Mutating a nanobody against a CheY-like chemotaxis protein

The target is a CheY-like chemotaxis protein from Roseobacteraceae, or possibly one domain of it: MSEGAFKIFIADDNQEFANFCAEVARKEGWIPTVCCDGLELLRSLEGEEDPVLIICDLNMPHLDGIAVAQALPEKTSARRIRFITGGAEANALAARLIADARDLAVGRFLLKPISVAHLREILEFERAALSKLTS

The starting binder is a nanobody, numbered sequentially along its chain: DVQLQESGGGSVQAGGSLTLSCTASGLNVSESAMGWYRQAPGKERELIATIIFERFIIYKDSVQGRFIITRDNTGDNTKSTVTLQMNRLKPEDTAVYYCNTIDVYDYEETWGQGTRVTVSS

The predicted pose of the binder on its target:
Amino acid sequence: MSEGAFKIFIADDNQEFANFCAEVARKEGWIPTVCCDGLELLRSLEGEEDPVLIICDLNMPHLDGIAVAQALPEKTSARRIRFITGGAEANALAARLIADARDLAVGRFLLKPISVAHLREILEFERAALSKLTS
Amino acid sequence: DVQLQESGGGSVQAGGSLTLSCTASGLNVSESAMGWYRQAPGKERELIATIIFERFIIYKDSVQGRFIITRDNTGDNTKSTVTLQMNRLKPEDTAVYYCNTIDVYDYEETWGQGTRVTVSS
Repeated sequence: MSEGAFKIFIADDNQEFANFCAEVARKEGWIPTVCCDGLELLRSLEGEEDPVLIICDLNMPHLDGIAVAQALPEKTSARRIRFITGGAEANALAARLIADARDLAVGRFLLKPISVAHLREILEFERAALSKLTS
Repeated sequence: DVQLQESGGGSVQAGGSLTLSCTASGLNVSESAMGWYRQAPGKERELIATIIFERFIIYKDSVQGRFIITRDNTGDNTKSTVTLQMNRLKPEDTAVYYCNTIDVYDYEETWGQGTRVTVSS
């Protein structure tokens, strides 16, 4: 139901990590969808008109996070994007700048490993940001 | 210390072209992004074009196909020049254009003083 619950899409080929993020998100009142790569992420977003948060790993098989930043459609719905990586690098900067250049709402990247407490903080911040987009 | 020297800019009629240049010194070329942001009156500063070393070239969608950014690095990895060729300029391209460098590891930024570009109809 869309009654105050927001959707989150988690794209990461590390299934254990993706499931961890989804379980934390579910306990925090989000509706999670886990995607194993960027291609599955884009397919899952097809036709999605509700506001969403996307947490997208940079290094994935088939369609990586940079390719996701290039392929996401503009202005189809309210979207917030956080890229996640194991370390700062040119790819992380590139993904952020590509999304920014396309006027996508992208925040600073997240570093692995991420604690339950830190992920909860991110989810609360992003919920507030998405709530303003739906008012 | 990264130091930036900007040049170019000025006024043209719609449809015209201008070239901006920015030379950065004191940076680690292989670990930097260089490019331009712009700020029009009453608007927030926005990314226009950037090159991360020689690996990624990124354009704002509204200038894709009209603007061309290139980067020329010295062989000693300490100096870099980026050039922005702006073609088929439109009145909405009027802004102050700022050269910017970003270190890819700590995201420290250095900004130029800005170069005014005016496109009249």

The site centers on a helical stretch of the target, where Ala90, Leu93, Ala94, Leu97 and Ile98 offer a hydrophobic surface. Around it lie Ile66, Phe109 and charged residues such as Arg96, Asp100 and Asp103. The nanobody meets it with CDR2, CDR3 and part of its framework. All structures and binding effects here are computed, not measured, and may be mistaken. Each mutant is compared with the best design so far, the parent sequence.

What do I52M in CDR2 and V104Y in CDR3 do together? Predicted affinity is essentially unchanged, and the parent sequence stays. Met52 keeps isoleucine's contacts with the target's Leu93 and Ala94 and adds Ala90, while Tyr104 keeps the target's Ala90 but loses Leu93. Gains and losses may roughly cancel.

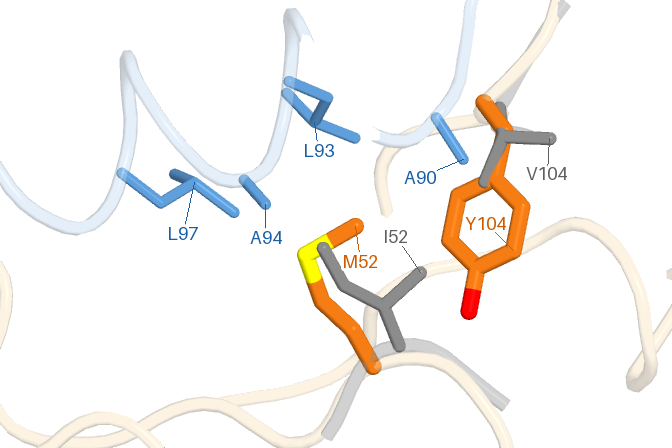
I52M and V104Y near the target's Ala90, Leu93, Ala94 and Leu97, with old side chains gray, new ones orange and target residues blue. Throughout, dashed lines are the polar contacts of just the one model drawn; some don't hold up in repeat predictions, and the text doesn't count them.

How about F56M in CDR2 with Y105I in CDR3? This mutant is predicted to bind worse. Phe56 rests against the target's Ile66 and Ala94, whereas methionine reaches only Ala94. Ile105 merely brushes the target's Ala88, where tyrosine had no stable contact, probably too little to compensate.

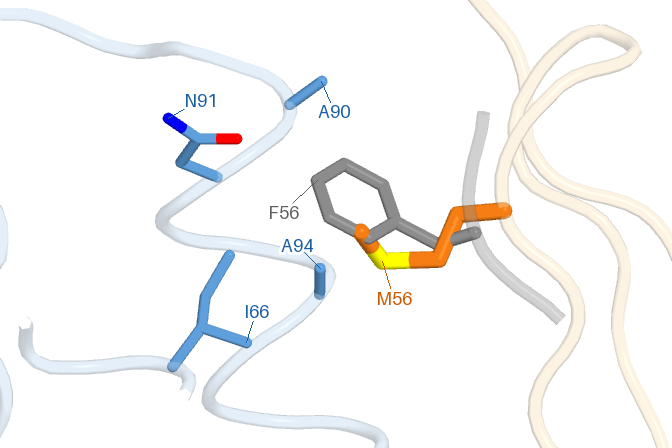
F56M with the target's Ile66, Ala90, Asn91 and Ala94.

What happens with A33S in CDR1 and R55N in CDR2? The pair is predicted to diminish binding. Ser33, like alanine, only grazes the target. Arg55 donates a hydrogen bond to the target's Asn91, which the shorter asparagine does not replace. That loss may contribute, as may the binder's Phe56 shifting from the target's Ile66 to Ile98.

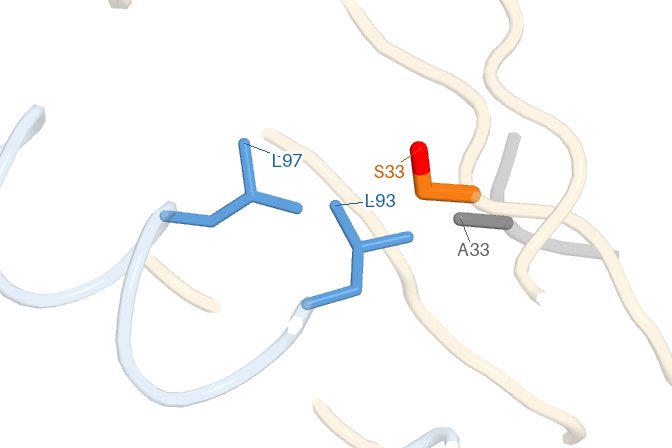
A33S beside the target's Leu93 and Leu97.

And if the mutations are A33L, I52F and R55S? Predicted affinity decreases sharply, and the binder has no reliable placement from which to read new contacts. Two side chains near the target's Leu93 grow, and the arginine that bonds to its Asn91 disappears. Crowding is plausible, but the three effects cannot be separated.

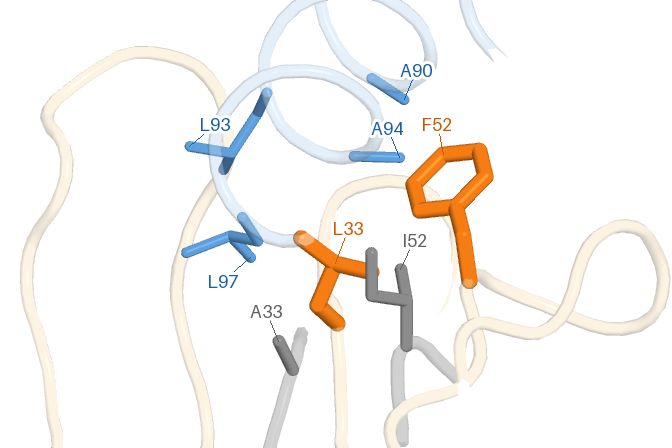
I52F and A33L with the target's Ala90, Leu93, Ala94 and Leu97.

What comes of F56I with Y107F in CDR3? The mutant comes out behind in the prediction, with an uncertain binding geometry. In the parent sequence, Tyr107 lies against the target's Leu93, Arg96 and Phe109 and hydrogen-bonds to the Leu93 backbone. Phenylalanine keeps the ring but lacks the hydroxyl, which may matter in this arrangement, though position 56 changes too.

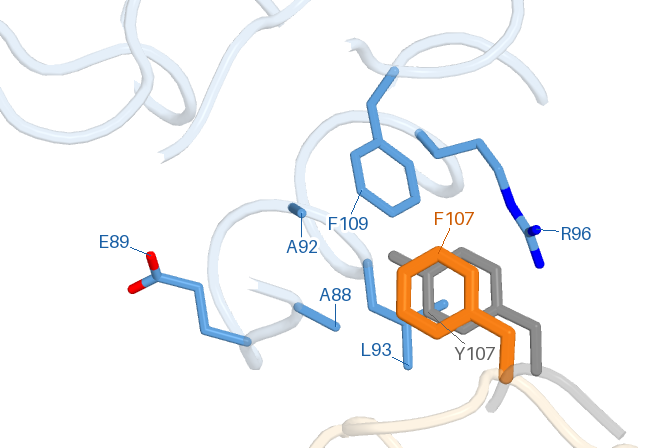
Y107F near the target's Glu89, Leu93, Arg96 and Phe109.

What about I102V and Y105F, both in CDR3? The calculation strongly disfavors them and settles on no trustworthy complex. Valine trims one carbon from a side chain touching the target's Leu93, while Tyr105 has no lasting contact to lose. These contacts do not explain so large a drop.

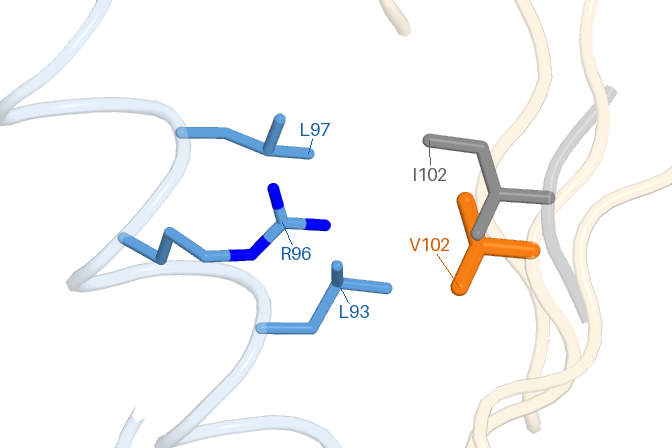
I102V with the target's Leu93, Arg96 and Leu97.

How does Y107F fare alongside F56L? This mutant is predicted to bind worse, and its position on the target is unresolved. As with F56I, an aliphatic side chain replaces the ring facing the target's Ile66 and Ala94 while the binder's Tyr107 loses its hydroxyl. Either mutation could be responsible.

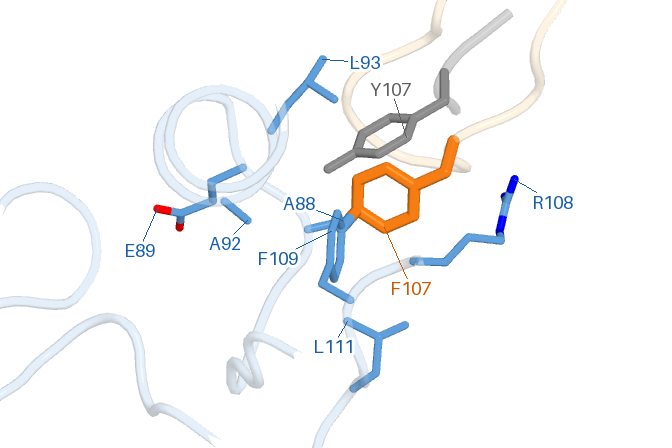
Y107F among the target's Glu89, Leu93, Arg108 and Phe109.

What follows from I58L in CDR2 and V104T? They are predicted to diminish binding greatly, leaving no dependable model of the contacts. Ile58 sits on the target's Leu97 and Ile98, and leucine has the same size but branches differently. Threonine puts a hydroxyl where Val104 meets the target's nonpolar Ala90 and Leu93. Shape or polarity could be the cost.

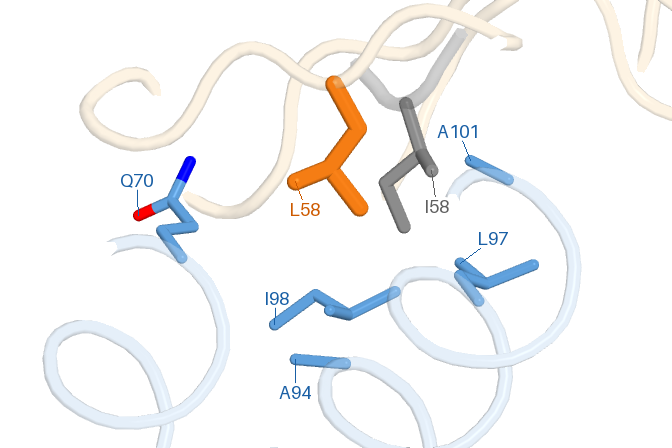
I58L facing the target's Ala94, Leu97, Ile98 and Ala101.

And I58V with I102V? The mutant falls far behind in the prediction, again without a convincing docked structure. Each isoleucine loses a carbon, one over the target's Leu97 and Ile98, the other beside its Leu93. Valine may be too short to fill these spaces.

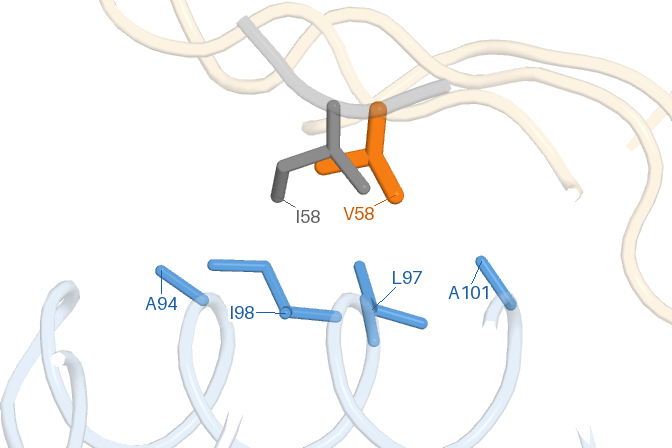
I58V with the target's Ala94, Leu97, Ile98 and Ala101.

What do I102E and Y105D do to CDR3? They are predicted to boost binding, and this mutant becomes the parent sequence. Glu102 trades hydrophobic contact with the target's Leu93 for a salt bridge to its Arg96. Asp105, like the tyrosine, makes no consistent contact. Pairing with the arginine's positive charge is a likely benefit, though it is not tested alone.

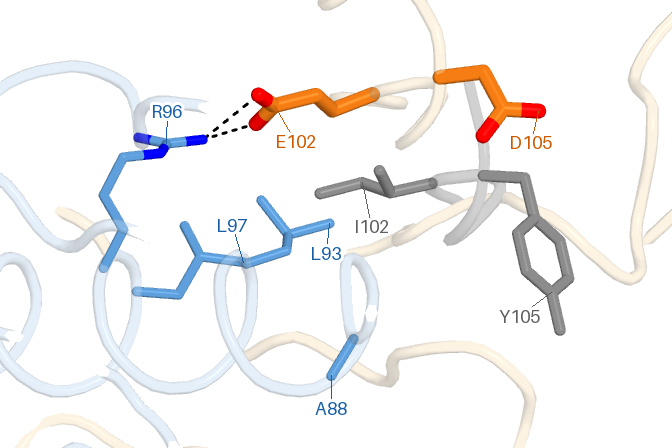
I102E and Y105D with the target's Ala88, Leu93, Arg96 and Leu97.

What is the effect of T50R in CDR2 with V104I? Predicted affinity decreases steeply, and no clear binding mode emerges. Thr50 touches the target's Leu97, an unpromising neighbor for a long, charged arginine. Val104 here contacts the target's Glu89, Leu93 and Phe109, and isoleucine adds bulk. Either could disturb the fit.

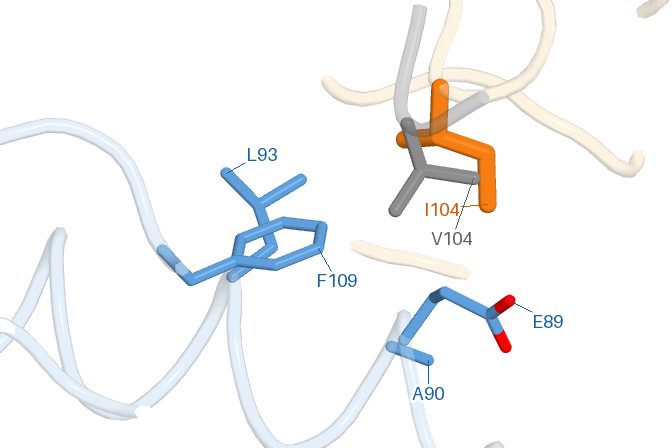
V104I, laid onto the earlier design's pose, near the target's Glu89, Ala90, Leu93 and Phe109.

What happens with E102I, D106E and E108I, all in CDR3? The mutant is predicted to bind better, and all three mutations carry forward. The restored Ile102 gives up the salt bridge, but Glu106 now forms one with the target's Arg96. Where aspartate had no stable contact, the glutamate also lies against the target's Leu93, Arg108 and Phe109 and hydrogen-bonds to the Phe109 backbone. Its extra carbon plausibly supplies the reach. Meanwhile the binder's Tyr107 largely leaves the interface, and position 108 makes no lasting contact before or after.

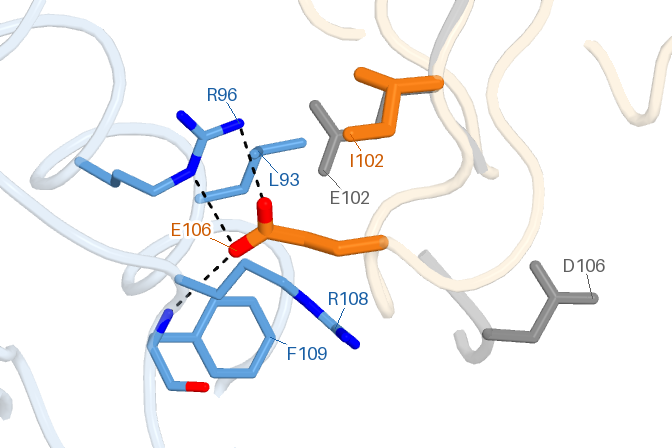
D106E and E102I with the target's Leu93, Arg96, Arg108 and Phe109, the old binder laid onto the new pose.

How do F56L and Y107F behave in this parent sequence? The calculation disfavors them heavily. Phe56 covers the target's Ile66, Asn91 and Ala94, while leucine just skims Ala94. Phe107 gains contacts with the target's Glu89, Phe109 and Leu111, but the binder's Glu106 loses its packing against Leu93 and Arg96. The ring may be displacing a more useful neighbor.

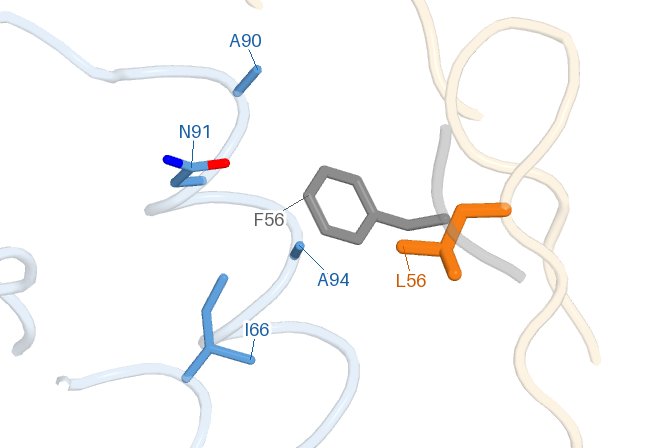
F56L with the target's Ile66, Ala90, Asn91 and Ala94.

What about I52F with E106S? This mutant is predicted to bind much worse. Phe52 touches only the target's Ala90, whereas isoleucine spans Leu93, Ala94 and Leu97. Ser106, short and uncharged, keeps none of the glutamate's packing, salt bridge or hydrogen bonding. Both losses probably count.

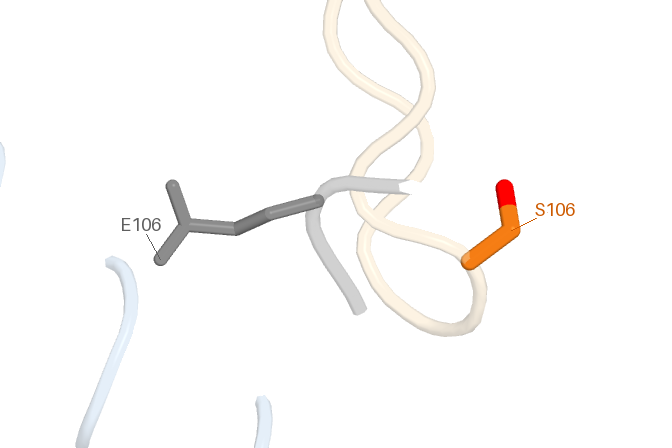
E106S, with the old binder laid onto the new pose and no target residue close enough to draw.

And what do F56R and Y107S bring? The mutant comes out ahead in the prediction and replaces the parent sequence. Arg56 retains only the contact with the target's Ala94. Ser107 makes no steady contact, where tyrosine only brushed the target's Arg108. The target's Leu93 gains packing from the binder's Ile102 but loses it from Ile52. The contacts do not explain the gain, though evidently neither ring is indispensable here.

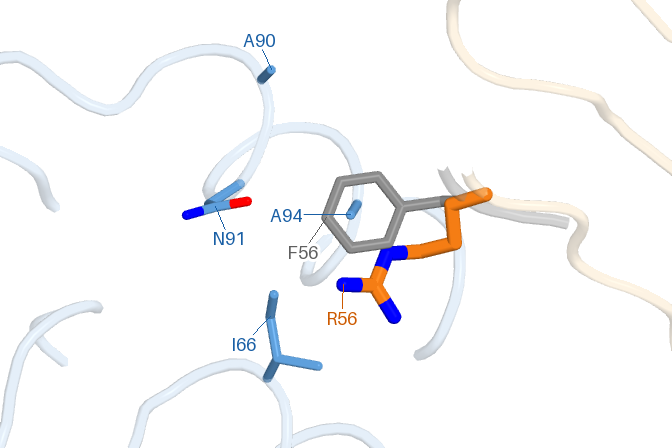
F56R with the target's Ile66, Ala90, Asn91 and Ala94.

That mutant is the best design overall. It carries F56R, Y105D, D106E, Y107S and E108I, has a confidently modelled interface, and is predicted to bind far better than the starting nanobody: DVQLQESGGGSVQAGGSLTLSCTASGLNVSESAMGWYRQAPGKERELIATIIFERRIIYKDSVQGRFIITRDNTGDNTKSTVTLQMNRLKPEDTAVYYCNTIDVDESIETWGQGTRVTVSS

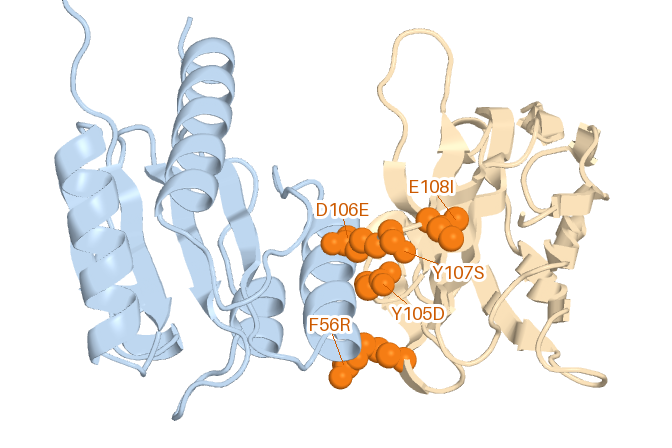
The whole final complex, with the target pale blue, the binder pale orange and side chains that differ from the start as orange spheres.

So what does this target want? The predictions favor modestly sized, mostly aliphatic side chains over its hydrophobic helix: the binder's Leu47, Thr50, Ile52 and Ile58 around the target's Leu97, and the binder's Ile102 and Val104 on Leu93. They also favor a glutamate that reaches the target's Arg96, best placed at binder position 106, where it can also hydrogen-bond to the target's backbone. The framework adds a hydrogen bond from Tyr37 to the target's Asp100 and a salt bridge from Lys60 to its Asp103, though neither is tested by mutation.

The calculation disfavors mutants with arginine at binder position 50, phenylalanine at 52 or 107, leucine or valine at 58, valine at 102, or serine at 106. At position 56, arginine paired with Ser107 is favored, while mutants with methionine, isoleucine or leucine are not. Since every mutation comes with others, these preferences describe combinations more securely than single residues.